How can a nanobody grip a surface that mixes oily side chains with charged ones? This site on Aste57867_8984, a protein from the Saprolegniaceae, sets hydrophobic I33, L39 and F160 alongside acidic D65, E66 and E101. A binder has to cover the former without leaving the latter cut off from both water and polar partners. All structures and binding outcomes here come from computation, and none has been measured.

Target: MADGLSILVSAPYGHTAVDVPTYDEVILIAGGIGITPMLNLVNQARLLGDASKKIHLHWAVRHPDELLCADSLMFSSPFPDNVHAKFYASSAPEAGSVMSETGDQVTFFRGRPNMDEILNNSQQFMGKRVCVLACGPPAMVRDAQIQARSVGLDFHKEVFLL

Starting nanobody: EVQLVESGGGLVQPGGSLRLSCAASGFTPEALYESWVRQAPGKGLEWVSYIFVKGGSTNYADSVKGRFTISRDNSKNTLYLQMNSLRAEDTASYYCARLFGPGGIKFVWGQGTLVTVSS

This is the structural model for those sequences.
């Protein structure tokens, strides 16, 4: 792992299955603790500093309080200019925000990510190599896979390996 | 350096209960998430339950909701899984896993404990 912020992750998952640097845009879809493999990818983007490679993170949690660490401790906030994040809390009655432990306001949408809205954007993705990585509840991963296939994006499922 | 050790597995009849424990040894920074993951024979890993340590939020797989309860004892830095109304499909090796930060993000697994649900 690179200098500064060390990330220790068990066994190389995602490293051999997806060559992230070859893509122009990477869409990361995480549910709950499924954020774990995404932390390495976001951190690599921060350290490399390649503004031409865009990362779009969508992190869905059940409870808004899961977002209390969503900034500096988890993603080395503030996010680099080429990393864009949206947060979702499925048990929240309304969109809102929480105050992170470092004092940043973390805003979230209510409900779950809308895969059609996220992935069906042919003008944004025209002429680009785009991949989708998903990790989380099986229904969420399946929905992301179906939508990515329907619009012709590369799709990779991330799993935890022992 | 950090080691997680699960205990409490065993043979139990359908409808029975078991309580799994996961103790940490060595230097243990504060965890972000603590979780239980299981692997049934010949199957892939399935996330069973997790707790967001600082906020206390818990989450469960649909297959165990209402039957399993994750909890922790902060004074002992021990994670528990109370398993009630056990079914044959709950037969698996159960692992605890912890995601640590700050000072470096590290994901650590235990050795696992076998739960067998059989008549």
């Amino acid at each position: 792992m690179a200098d500064g912020l060390s990330i220790l992750v068990s066994a190389p998952y995602g490293h051999t299955a997806v060559d992230v640097p070859t893509y122009d845009e990477v869409i990361l879809i995480a549910g709950g603790i499924g954020i774990t493999p995404m932390l390495n990818l976001v951190n690599q983007a921060r350290l490399l500093g390649d503004a031409s490679k865009k990362i779009h993170l969508h992190w869905a949690v059940r409870h808004p309080d899961e977002l209390l660490c969503a900034d500096s401790l988890m993603f080395s906030s503030p996010f680099p200019d080429n990393v864009h994040a949206k947060f979702y809390a499925s048990s929240a009655p309304e969109a809102g925000s929480v105050m992170s432990e470092t004092g940043d306001q973390v805003t979230f949408f209510r409900g779950r990510p809308n895969m059609d809205e996220i992935l069906n954007n042919s003008q944004q993705f025209m002429g680009k190599r785009v991949c989708v990585l998903a990790c989380g509840p099986p229904a969420m991963v399946r929905d992301a896979q179906i939508q990515a296939r329907s619009v012709g994006l590369d799709f990779h499922k991330e799993v935890f390996l022992l | 350096e950090v080691q997680l050790v699960e205990s409490g597995g065993g043979l139990v009849q359908p409808g029975g209960s078991l309580r799994l424990s996961c103790a940490a040894s060595g230097f243990t920074p504060e965890a972000l998430y603590e979780s239980w993951v299981r692997q049934a024979p010949g199957k892939g890993l399935e996330w069973v339950s997790y707790i967001f340590v600082k906020g206390g939020s818990t989450n469960y797989a649909d297959s165990v909701k209402g039957r399993f309860t994750i909890s922790r004892d902060n004074s002992k830095n021990t994670l528990y899984l109370q398993m009630n109304s056990l079914r044959a499909e709950d037969t698996a090796s159960y692992y605890c896993a912890r995601l640590f930060g700050p000072g470096g993000i590290k994901f650590v697994w235990g050795q696992g404990t076998l739960v067998t649900v059989s008549s």

Residues are numbered sequentially along each chain, not by an antibody scheme. Every mutation is in the binder, and each step is compared with the running best, initially the starting nanobody.

## Step 1: Positions 50 and 57

Q: What does Y50F+S57L do in CDR2?

A: Computed binding drops sharply, and the model cannot place the variant reliably. Binder Y50 hydrogen-bonds to target E66, and binder S57 to target D65. Removing both hydroxyls plausibly strands these acids, though the two effects are not separated.

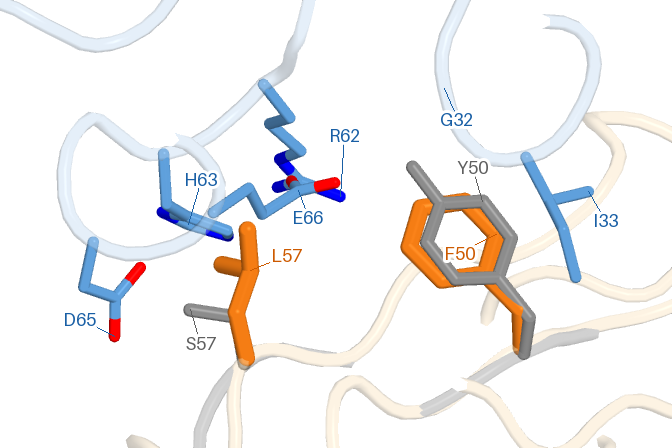
Y50F+S57L laid onto the earlier pose, with old side chains gray, new ones orange, and target residues including D65 and E66 blue. Each close-up shows one of several predicted models, with close polar atoms joined by dashes; only those that persist from model to model count as bonds in the text.

## Step 2: Position 99

Q: How does L99Y fare in CDR3?

A: It is superior by the score and becomes the running best. Leucine rests on target T36, while tyrosine also reaches L39, suggesting that the larger ring covers more nonpolar surface. The pose shifts, bringing binder Y33 against target T36 and away from W59.

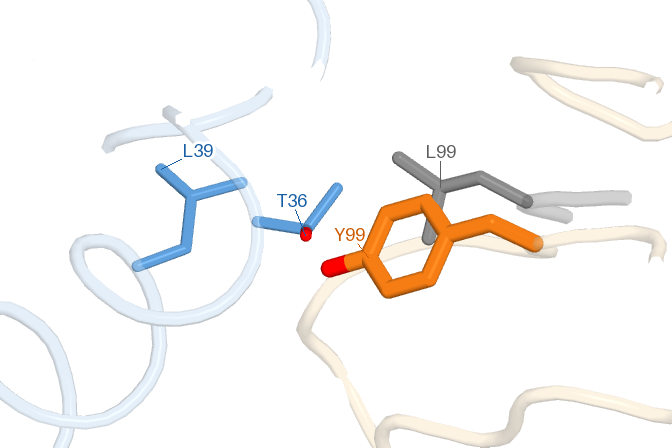
L99Y beside target T36 and L39.

## Step 3: Position 54

Q: What follows from K54Y in CDR2?

A: Computed binding goes down. Lysine touches target C69 and forms a salt bridge with E101. Tyrosine touches both and adds L73 in a shifted pose, but that apparently does not repay the lost charge pairing.

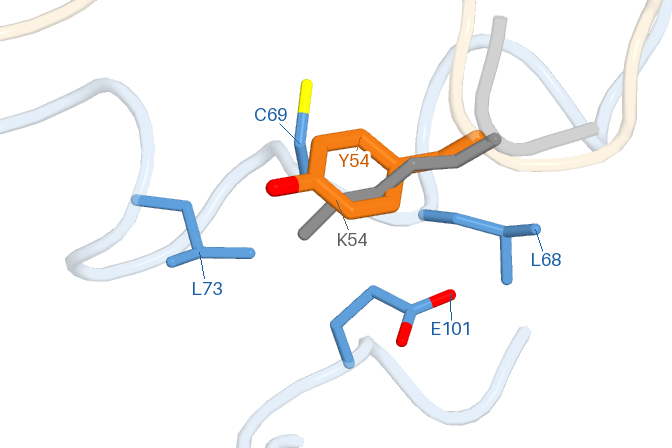
K54Y with target C69, L73 and E101.

## Step 4: Positions 33 and 99

Q: And Y33L+Y99N, in CDR1 and CDR3?

A: The pair is predicted to be very damaging. Binder L33 keeps target I33 but loses T36, and binder N99 only grazes target L39 and L73. The pose moves and the salt bridge from binder K54 breaks. Losing two rings probably thins the packing, but neither mutation can be blamed alone.

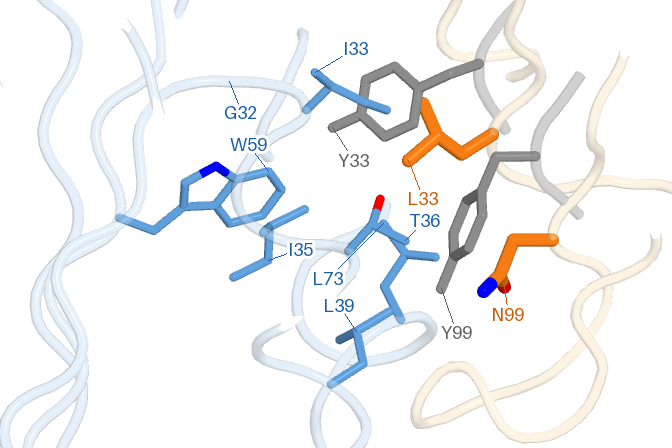
Y33L+Y99N near target I33, T36 and L39.

## Step 5: Position 52

Q: What is the effect of F52L in CDR2?

A: It is far inferior by the score. Phenylalanine lies against target D65, E66 and L68, whereas leucine meets E66 and C69. As the binder shifts, its Y50 loses the hydrogen bond to target E66, so the broad ring may help hold its neighbor in position.

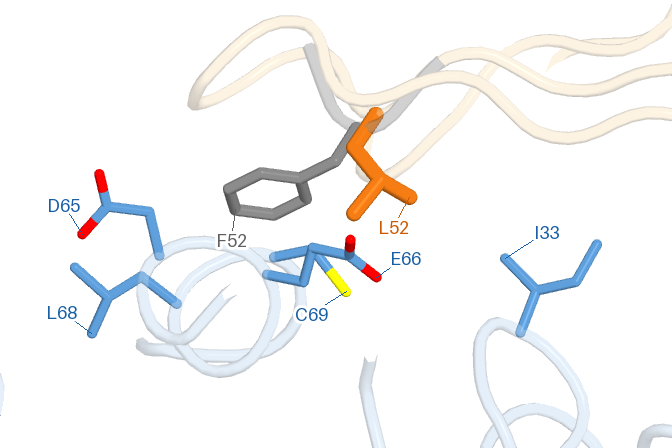
F52L among target D65, E66, L68 and C69.

## Step 6: Positions 58 and 107

Q: How does T58I+F107K turn out?

A: Computed binding falls steeply, leaving no dependable pose. Binder T58, in CDR2, bonds to target H63 through its backbone, which isoleucine could in principle also do. Binder F107, in CDR3, covers target T36, F160 and L162. A charge on that largely oily patch is the likelier culprit, though it is not tested alone.

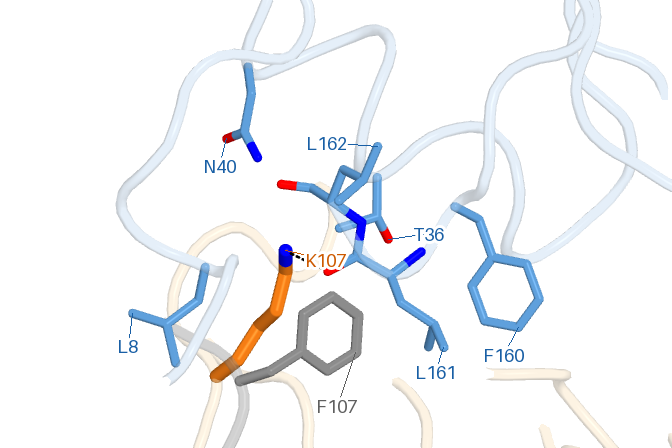
F107K near target T36, F160 and L162.

## Step 7: Position 99

Q: What happens with Y99R?

A: It is predicted to be highly damaging, and the placement becomes uncertain. Tyrosine lies on target T36 and L39, neither of which offers arginine a countercharge.

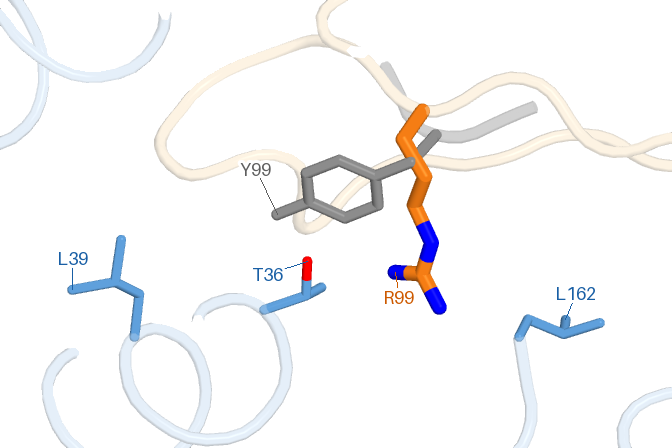
Y99R with target T36 and L39.

## Step 8: Positions 55 and 105

Q: What comes of G55E+I105V?

A: The variant is much inferior by the score, with no trustworthy pose. Binder G55, in CDR2, skims target D65 and L68, while binder I105, in CDR3, has no consistent partner. Repulsion between the new glutamate and target D65 is a reasonable but unisolated explanation.

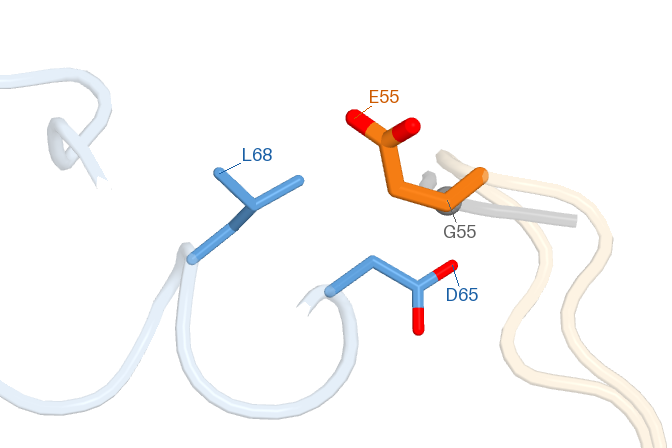
G55E laid onto the earlier pose, beside target D65 and L68.

## Step 9: Position 54

Q: How does K54I compare?

A: Computed binding declines. Isoleucine gives up the salt bridge to target E101 and only brushes L68 and C69. The pose shifts, and binder Y50 loses its bond to target E66. Both uncharged replacements thus trail lysine, suggesting that its charge helps.

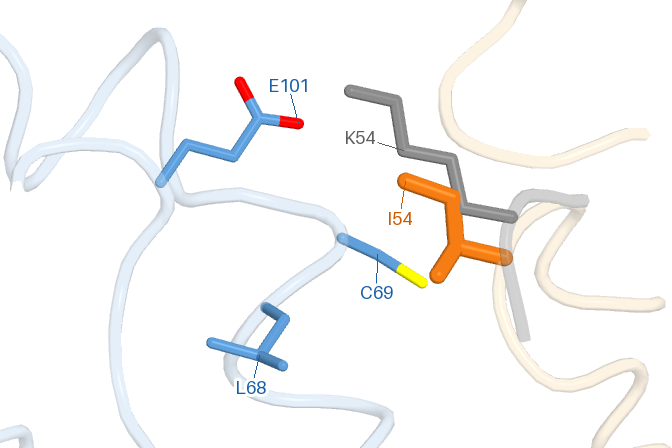
K54I with target L68, C69 and E101.

## Step 10: Position 50

Q: What does Y50R bring?

A: Computed binding goes down by a wide margin, and no convincing pose emerges. Arginine might pair with target E66, but tyrosine both bonds to that acid and fits against target G32 and I33. A flexible, charged chain probably cannot do both jobs.

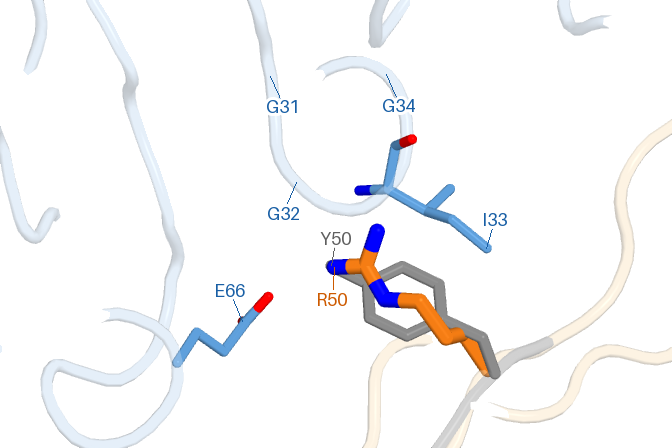
Y50R laid onto the earlier pose, near target G32, I33 and E66.

## Step 11: Position 33

Q: What is the result of Y33H?

A: It is inferior by the score. Tyrosine leans on target I33 and T36; histidine keeps I33 and hydrogen-bonds to T36. However, the pose shifts and the bond between binder Y50 and target E66 disappears. The smaller, more polar ring seems to seat the binder less well.

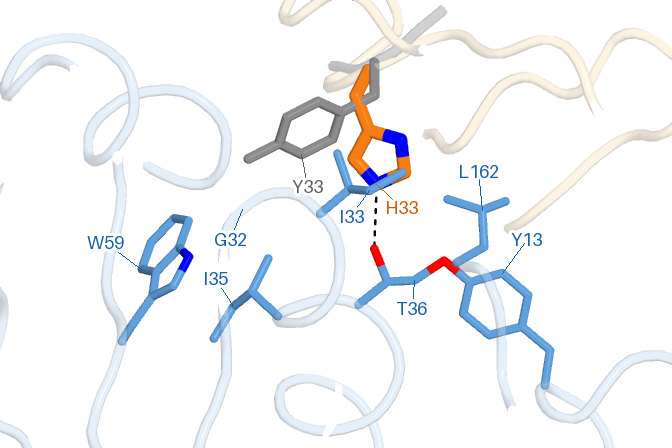
Y33H with target residues including I33 and T36.

## Step 12: Position 50

Q: What does Y50F do by itself?

A: It is predicted to be damaging. Phenylalanine retains target I33 but loses G32 and the hydrogen bond to E66. In the shifted pose, binder S57 also releases target H63 and D65. Since only a hydroxyl is removed, that group appears to help anchor CDR2.

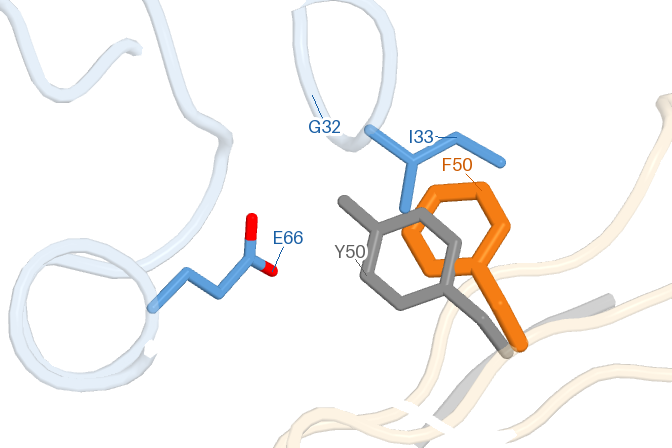
Y50F beside target G32, I33 and E66.

## Step 13: Position 35

Q: How does S35L fare in CDR1?

A: Computed binding goes up, and the mutation joins L99Y in the running best. Serine scarcely reaches target I33, while leucine nestles against I33 and F160, probably filling a hydrophobic gap. Binder framework residues V37 and W109 also gain target L161, although W109 loses L162.

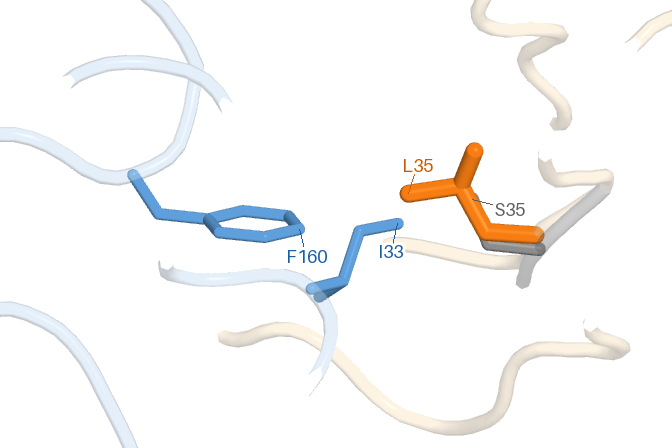
S35L with target I33 and F160.

## Step 14: Position 33

Q: What about Y33R?

A: It is far inferior by the score, and the model finds no reliable placement. The ring that covers target I33 and T36 gives way to a charge, which is presumably costly to bury there.

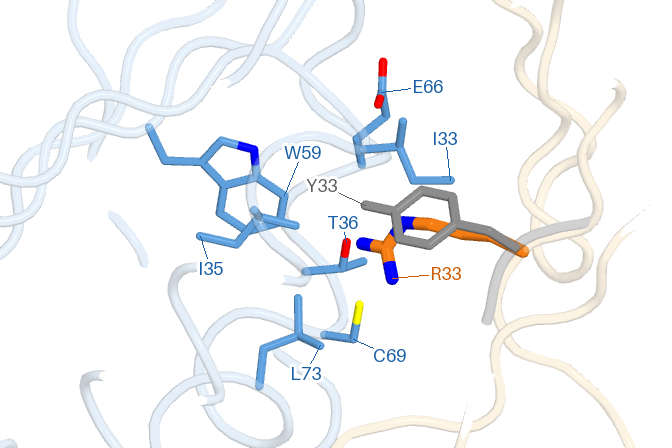
Y33R laid onto the earlier pose, near target I33, I35 and T36.

## Step 15: Positions 50 and 52

Q: What happens when Y50F+F52L are made together?

A: They are predicted to be severely damaging, and the pose is unresolved. In the running best, binder Y50 hydrogen-bonds to target E66 and the backbone of I33, while binder F52 spans target D65, E66, L68 and C69. Each mutation lowers computed binding alone in earlier steps, and combining them brings no rescue.

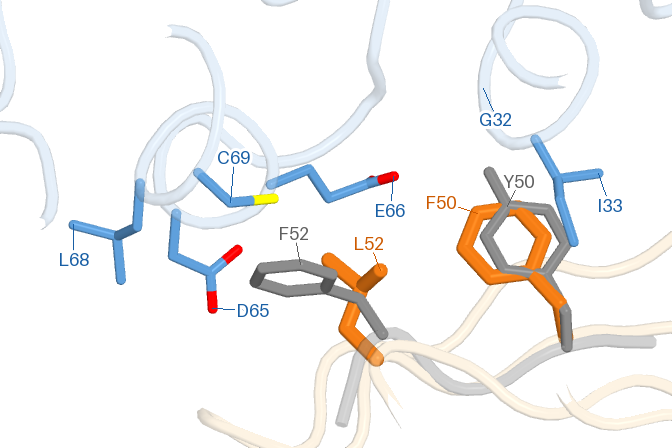
Y50F+F52L laid onto the earlier pose, with target I33, D65, E66, L68 and C69.

## Step 16: Positions 32 and 55

Q: How does L32I+G55A turn out?

A: The pair is predicted to be advantageous and is carried forward. In CDR1, binder L32 just grazes target C69, whereas isoleucine settles on L73. In CDR2, alanine turns glycine's faint touch on target D65 into packing without adding charge. The pose also shifts, and either mutation or both may supply the gain.

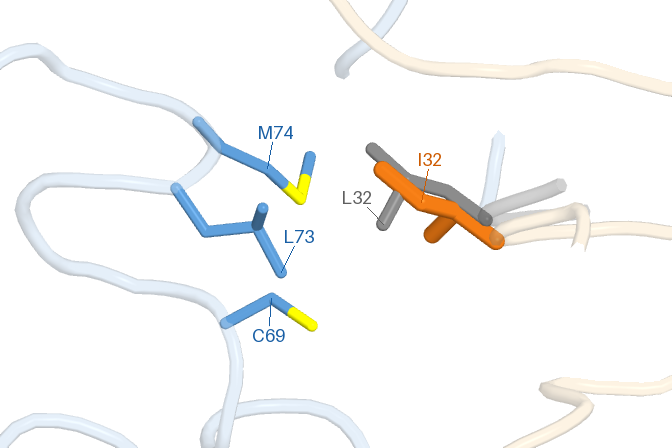
L32I near target C69, L73 and M74.

## Step 17: Positions 52 and 106

Q: What does F52H+K106I do?

A: Computed binding drops heavily, with no credible pose. Binder F52 lies on target D65, E66 and C69, while binder K106, in CDR3, hardly meets target N40. Replacing the well-packed ring is the more likely cause, but the pair leaves this open.

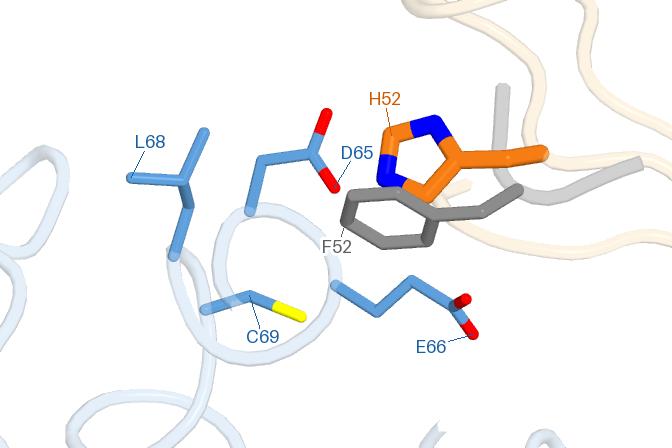
F52H with target D65, E66, L68 and C69.

## What this target wants

The best design overall carries L32I+S35L+G55A+L99Y. It is far superior to the start by the score, and its predicted interface is moderately confident.

Final nanobody: EVQLVESGGGLVQPGGSLRLSCAASGFTPEAIYELWVRQAPGKGLEWVSYIFVKAGSTNYADSVKGRFTISRDNSKNTLYLQMNSLRAEDTASYYCARYFGPGGIKFVWGQGTLVTVSS

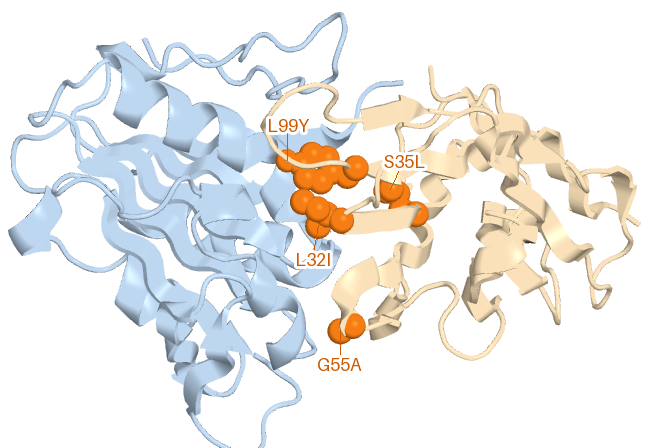
The whole final complex, with the target pale blue, the binder pale orange and side chains that differ from the start as orange spheres.

Over target I33, T36 and L39, the predictions favor uncharged bulk: tyrosines at binder positions 33 and 99, and leucine at 35. Binder F107 adds to this cover, while framework L45, W47 and W109 meet target F160, L161 and L162.

Along the acidic stretch, they favor tyrosine at binder 50 for its ring and its hydrogen bond to target E66, and phenylalanine at 52. Lysine is preferred at binder 54, near target E101, although the final model shows contact without the salt bridge. Binder I32 and A55 are favored as a pair.

The predictions argue against arginine at binder 33, 50 or 99, smaller side chains at 33 or 52, and removing the hydroxyl at 50. Less certainly, because these come only in pairs, they also disfavor leucine at 57, glutamate at 55 and lysine at 107.